# Designing a minibinder against a four helix bundle protein

Our target was a four helix bundle protein from Bacteroidota.

Here is its sequence: MASIECVEDLQVWQLARDLSFYVKKLTLKGPFLKHFKFSSQITSAAGSTMDNVAEGFERDGNKEFINFLNIAKGSNGEVRSQSYRALDWNYISAEEHEKVLVLTEKLKFKLQGLIRTLKNSGGKGYK

And here is the starting binder: MDFDEAEFRAIDRKERSQLPEEYREAFDEVAAESGGFITTGEAFREFVRRMKEIRREREAAAQ

Predicted starting complex, target first:
Amino acid sequence: MASIECVEDLQVWQLARDLSFYVKKLTLKGPFLKHFKFSSQITSAAGSTMDNVAEGFERDGNKEFINFLNIAKGSNGEVRSQSYRALDWNYISAEEHEKVLVLTEKLKFKLQGLIRTLKNSGGKGYK
Amino acid sequence: MDFDEAEFRAIDRKERSQLPEEYREAFDEVAAESGGFITTGEAFREFVRRMKEIRREREAAAQ
Repeated sequence: MASIECVEDLQVWQLARDLSFYVKKLTLKGPFLKHFKFSSQITSAAGSTMDNVAEGFERDGNKEFINFLNIAKGSNGEVRSQSYRALDWNYISAEEHEKVLVLTEKLKFKLQGLIRTLKNSGGKGYK
Repeated sequence: MDFDEAEFRAIDRKERSQLPEEYREAFDEVAAESGGFITTGEAFREFVRRMKEIRREREAAAQ
């Protein structure tokens, strides 16, 4: 594995960015766009997933990184939960909903894996 | 609205390229069973299950 030098090298950040981009794309559709409060909420949750990964990476020490990765995991869960409301309100199709589900599930798995690696490093950290 | 398959497939290919090599065969097997890509939660959970089994078997053999 190549060394991680910047936030853009993190696989979890890259996938969080893909999720955020897809969520934003979905919110641009007519009925979804017109529900400003909800579209803002789900976009913000997806953005928070990315941003908490980045913030944790930039802080010193594995414990801080793990703390922010857990917050990112929570924000990812919010996106997943909100996607069910988007489906129920007919803002997104079943296929689009399944896409969000699989992205959030993949991201959760990557976050859990990174957290496990950081816990097992014995305090070495990626920095 | 149609499902944006090209974008999702690109994400899936990138994820495959990021896997440790020992898991890529299992990824490809699950993808083949699921239309060539891991694009559903069910397919992804199956891949995760196989990945954990590979890890468990490797750890048992090292003991």

All structures and binding effects here were computed rather than measured, so experiments might tell a different story.

## 1. Candidate with F8M and E15L

When F8M and E15L were introduced into the starting design, our first lead, predicted binding declined. Both positions sat in the binder's first helix. F8 had rested against target K99, V102 and L103, while E15 had touched target L15 and K110 and formed a salt bridge with K106. The candidate could not be placed reliably on the target, and with two changes at once, we could blame neither alone.

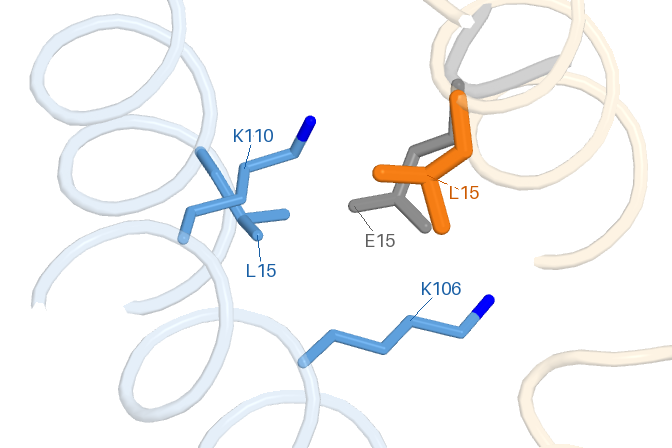
E15L overlaid on the earlier pose, with the old side chain gray, the new one orange and target L15, K106 and K110 blue. These views use one predicted model apiece and draw its polar contacts as dashes; the description keeps to bonds found in a majority of the models.

## 2. Candidate with E15M

E15M raised a flag for a possible loss of predicted affinity. Methionine could in principle cover target L15 much as glutamate had, but it offered no negative charge to target K106 and K110, and no convincing complex emerged. This change came alone, so we could infer that the charge probably mattered. The starting design remained the current lead.

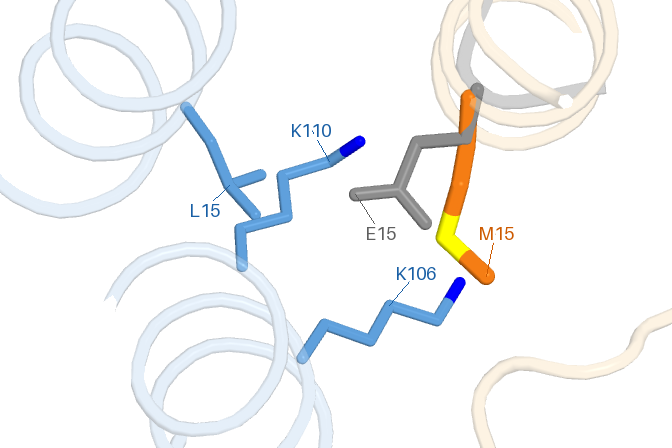
E15M overlaid on the earlier pose, beside target L15, K106 and K110.

## 3. Candidate with R9Y and F44Q

Were the binder to take on R9Y and F44Q, the prediction said, it would bind less well. R9, in helix 1, had no consistent partner on the target, whereas F44, in helix 3, had lain against target E105, K106 and F109. Trading that ring for a polar amide was the likelier culprit, though it was never tested alone and the candidate's placement was uncertain. Neither change was kept.

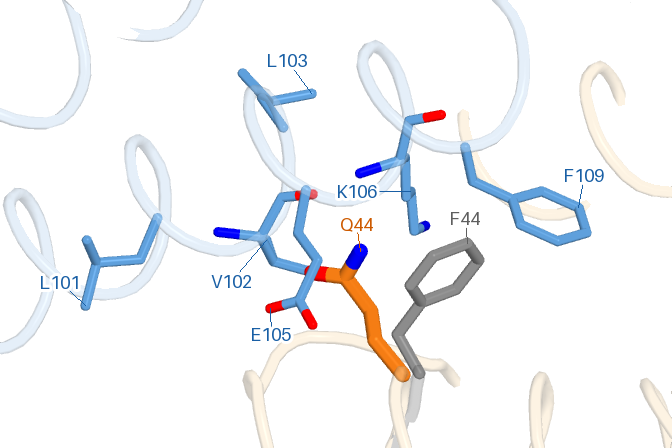
F44Q overlaid on the earlier pose, among target residues including E105, K106 and F109.

## 4. Candidate with F8V

If F8V went into the binder, binding was expected to weaken. Think about reach: phenylalanine had spanned target K99, V102 and L103, while valine is short, branched and less comfortable in a helix. Either lost packing or a less stable helix could have been responsible, but there was no dependable bound structure to tell us. F8 stayed.

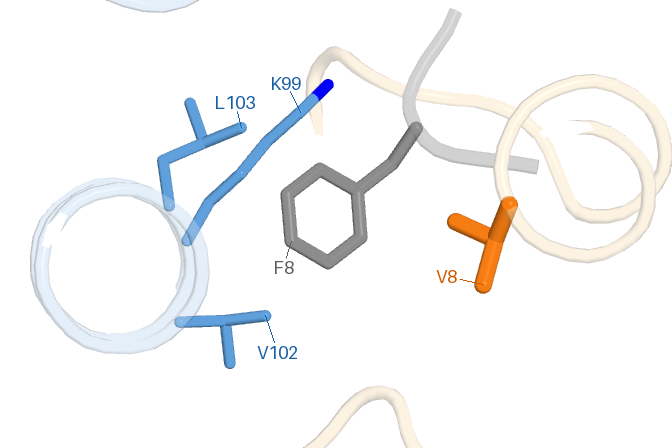
F8V beside target K99, V102 and L103.

## 5. Candidate with K14R

Against the target, K14R made for a far better predicted binder. This helix 1 residue formed a salt bridge with target D18 both before and after, and elsewhere binder F8 lost its contact with target V102. So the contacts alone did not explain the gain. Arginine's flat guanidinium group can donate paired hydrogen bonds to a carboxylate, which may have made a better bridge. This candidate became the current lead.

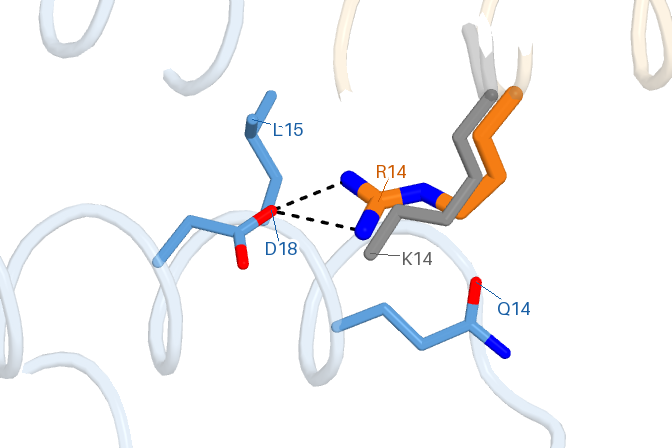
K14R beside target Q14, L15 and D18.

## 6. Candidate with D12Y

When D12Y was introduced into the current lead, predicted binding declined steeply. D12, in helix 1, had made a salt bridge with target K106. Tyrosine put a large neutral ring in place of a small acid, and the binder no longer settled into a clear position. The missing charge partner was a plausible cause, as was the added bulk. The change was dropped.

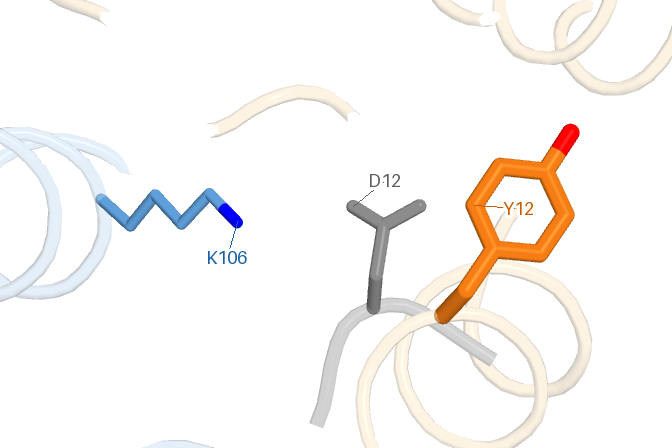
D12Y overlaid on the earlier pose, beside target K106.

## 7. Candidate with R14T

The flag on R14T was for a possible large loss of predicted affinity. Arginine had paired with target D18, but threonine is uncharged and was probably too short to span that gap. How this candidate would sit on the target was left unresolved, and the current lead kept R14.

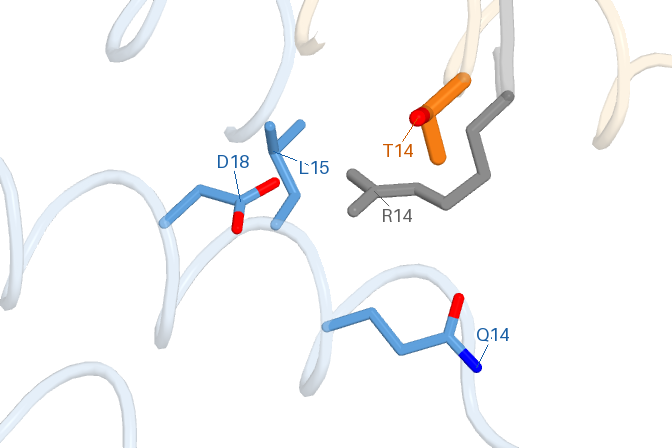
R14T beside target Q14, L15 and D18.

## 8. Candidate with F8M and M51Y

Were the binder to take on F8M and M51Y, the computed result would be a large improvement in binding. In helix 1, M8 kept phenylalanine's contacts with target K99 and L103 but gave up the one it now had with Y22. In helix 3, Y51 lay against target F109 as methionine had, perhaps gaining from the meeting of two aromatic rings.

Other contacts shifted too. Binder I11 reached target L103, binder Q18 hydrogen-bonded to target K110, and binder R55 met target R116, while binder T40 and R45 lost their packing against target E98 and E105, respectively. Neither change was tested alone, so the credit went to the pair, and both entered the current lead.

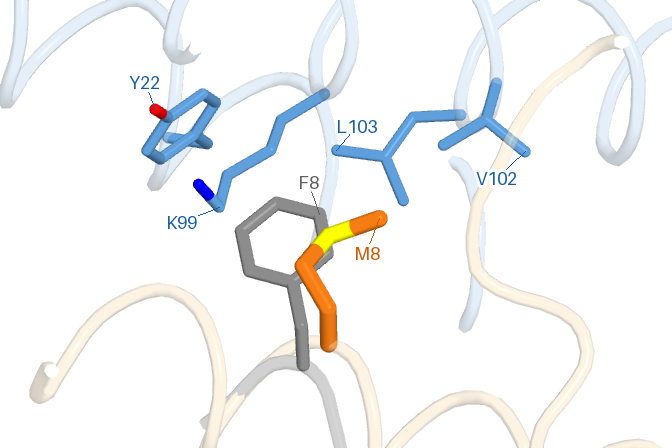
F8M beside target Y22, K99, V102 and L103.

## 9. Candidate with F3M and E15Q

If F3M and E15Q were introduced, binding was predicted to weaken greatly. Both were in helix 1, where F3 had only grazed target K25 and E15 had lain against target L15 and K110. The candidate had no reliable bound arrangement. Notice that glutamine keeps roughly the shape of glutamate without its charge. That again suggested a need for the acid, although F3M may have contributed. Both were discarded.

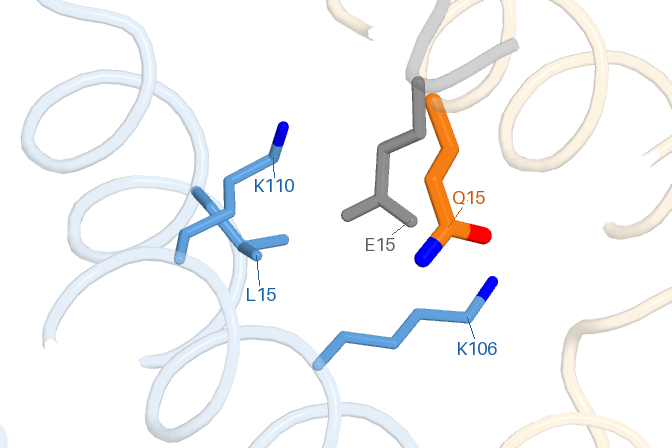
E15Q overlaid on the earlier pose, beside target L15, K106 and K110.

## 10. Candidate with I11M

I11M made for a much worse predicted binder. From helix 1, methionine touched target D18 and L103, just as isoleucine had. Farther away, binder T40 and R45 regained their packing, while binder D4 lost contact with target Y22 and K99 and moved clear of the like-charged target E96. Perhaps the more rigid, branched isoleucine seated the helix better, but these mixed shifts did not clearly explain so large a drop. I11 stayed.

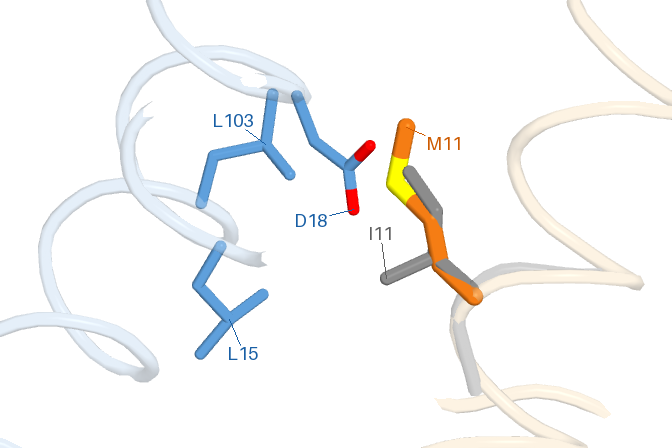
I11M beside target L15, D18 and L103.

## 11. Candidate with T39L

When T39L was introduced into the current lead, predicted binding improved. In the loop before helix 3, threonine had just brushed target V102, and leucine made only glancing contact with target E98 and V102. The clearer differences lay elsewhere: binder L19, T40 and R45 gained packing against target F109, E98 and E105, respectively, and binder D4 was no longer near target E96. Leucine may therefore have acted indirectly, by adjusting how the loop sat. It was carried forward.

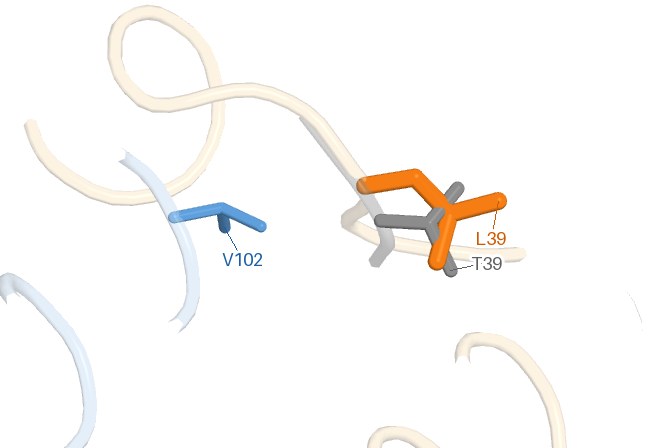
T39L beside target V102.

## 12. Candidate with D2N and T40M

D2N with T40M drew a flag for a possible steep fall in computed affinity. Position 2, at the binder's tip, had no lasting target contact either way, and loop residue 40 lay against target E98 before and after. Binder E15 shifted its packing from target L15 to K110, and binder E7 moved away from target D18. Methionine may have fitted the loop poorly, but the contacts gave no clear explanation. Neither change was kept.

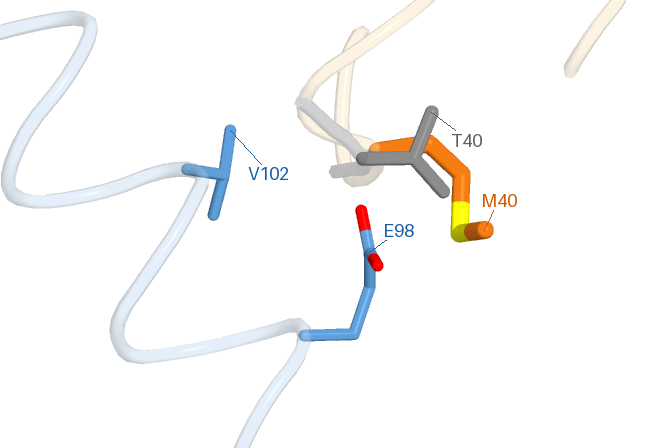
T40M beside target E98 and V102.

## 13. Candidate with R45Q

Were the binder to take on R45Q, predicted binding would be about the same. In helix 3, arginine had formed a salt bridge with target E105 while sitting near the positive target R80. Glutamine still packed against E105, replaced the bridge with a hydrogen bond and removed the repulsion, so the effects may have cancelled. Binder L19 also lost target F109, and binder D4 returned near target E96. The current lead kept R45.

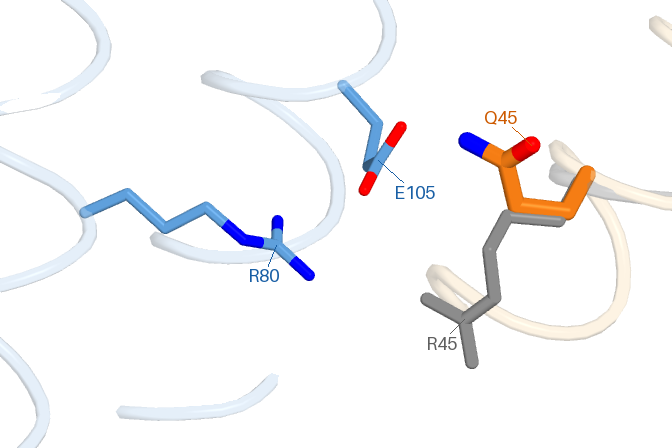
R45Q beside target R80 and E105.

## 14. Candidate with E15Y and I38L

If E15Y and I38L went in together, binding was expected to weaken sharply. In the current lead, E15 touched target L15 and formed a salt bridge with target K110, while loop residue I38 made a backbone hydrogen bond to target K106. The candidate found no trustworthy placement. Leucine could in principle keep a backbone bond, so losing the acid was again the stronger suspicion, though I38L could not be cleared. Both were dropped.

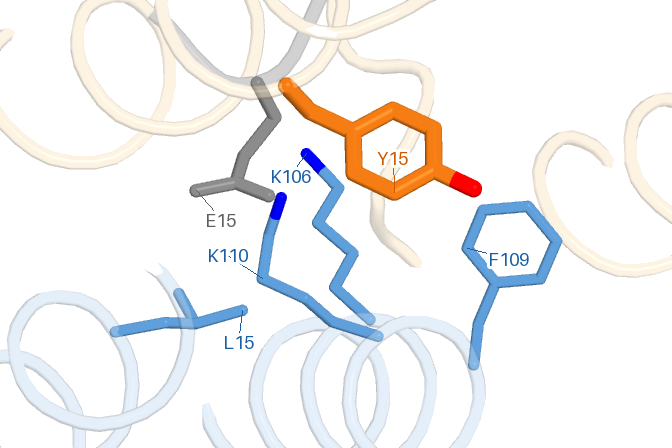
E15Y overlaid on the earlier pose, beside target L15, K106, F109 and K110.

## 15. Candidate with R14Y

Against the target, R14Y made for a far worse binder in the prediction. Tyrosine is much longer than threonine, but it could not replace the salt bridge to target D18 either, and the complex was again poorly defined. Taken together, the variants at binder position 14 suggested that positive charge mattered more than size. R14 stayed.

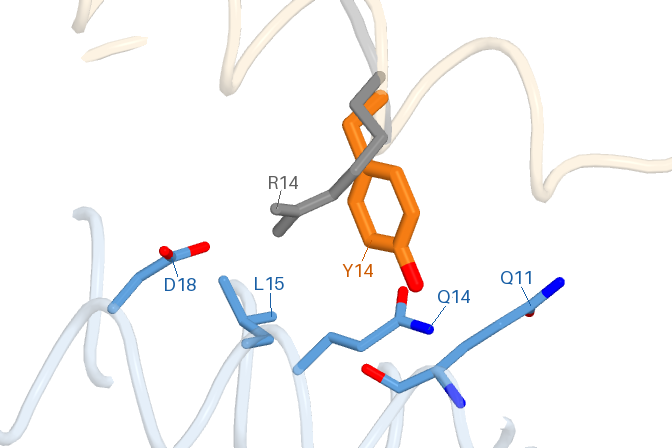
R14Y overlaid on the earlier pose, beside target Q11, Q14, L15 and D18.

## 16. Candidate with T40D

When T40D was introduced into the current lead, modelled binding fell a long way. Threonine had rested against target E98, and with aspartate the binder had no well-defined position. Repulsion between two acids was a natural guess. But remember that the candidate with neutral methionine here also fared badly, so the loop may have depended on threonine's compact shape as well. T40 was retained.

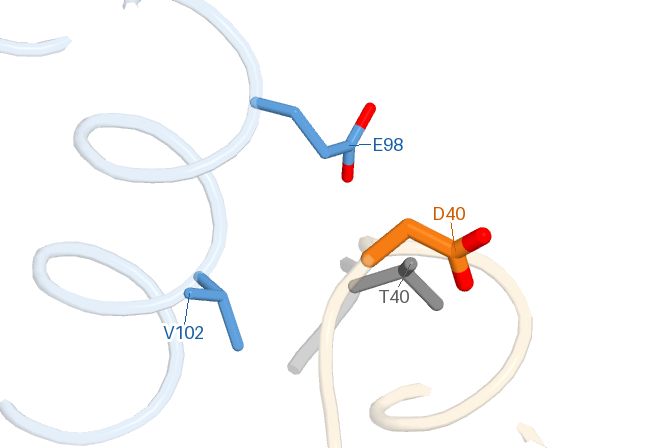
T40D overlaid on the earlier pose, beside target E98 and V102.

## 17. Candidate with D4L and E59Q

D4L with E59Q was flagged for a possible major loss of predicted affinity. In helix 1, D4 had touched target Y22 and K99 and formed a salt bridge with K25. In helix 3, E59 had formed another with target R116. With both acids gone, the candidate could not be positioned with any certainty. The lost bridges probably mattered, but we could not separate their effects, and the current lead stood.

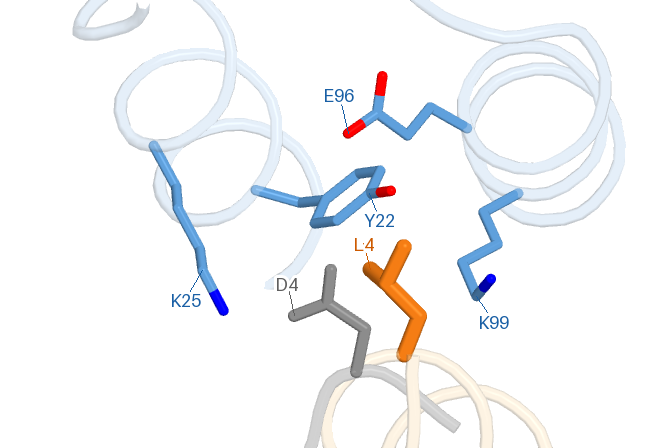
D4L overlaid on the earlier pose, beside target Y22, K25, E96 and K99.

## 18. Candidate with F3D and G41A

Were the binder to take on F3D and G41A, the expected result would be an improvement in binding. F3 had only skimmed target K25, and D3 had no regular partner. At the start of helix 3, A41 kept glycine's backbone hydrogen bond to target E98 and added packing against target L101. That extra methyl group, and alanine's liking for helices, offered a plausible explanation, though F3D may also have helped. Both changes were kept.

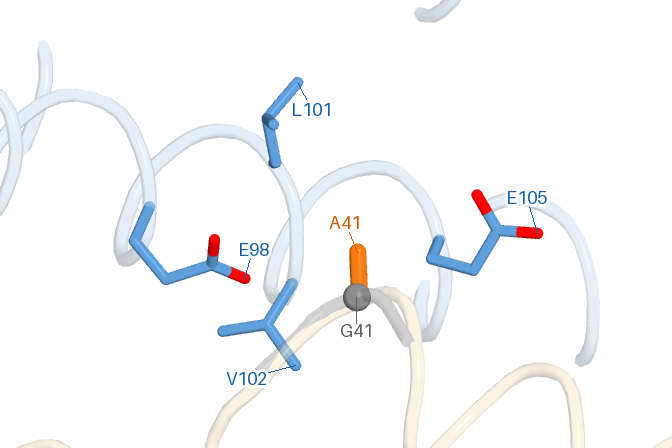
G41A beside target E98, L101, V102 and E105.

## What this target wants from a binder

That last candidate was the best overall, and was predicted to bind far better than the start. It carried F3D, F8M, K14R, T39L, G41A and M51Y.

Here is its sequence: MDDDEAEMRAIDRRERSQLPEEYREAFDEVAAESGGFILTAEAFREFVRRYKEIRREREAAAQ

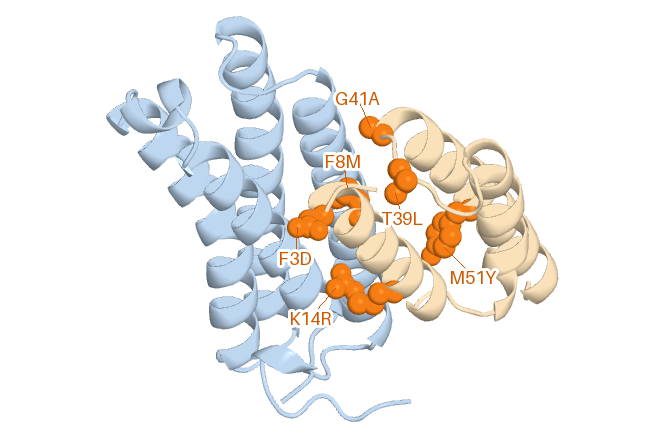
The whole final complex, with the target pale blue, the binder pale orange and the side chains that differ from the start as orange spheres.

So what did the predictions favor? Along the binder's first helix, they favored complementary charges: arginine at 14 for target D18, and acids at 12 and 15 for target K106 and K110. Acids at 4 and 59, facing target K25 and R116, also looked useful, though they were only tested together. Among those charges, the target's L103 patch was best served by isoleucine at 11 and a long hydrophobic side chain at 8.

In the binder's loop and third helix, the predictions favored leucine at 39 and threonine at 40. The best design also set a small alanine at 41 against target L101, kept backbone hydrogen bonds at 38 and 41, and gathered L19, F44, F47, V48 and Y51 around target F109. Binder position 45 accepted either arginine or glutamine.

What they argued against was removing the charge at binder positions 12, 14 or 15, shrinking 8 to valine, putting methionine at 11, or placing an acid at 40 beside target E98. Less certainly, they also disfavored methionine at 40 and a polar replacement for the ring at 44.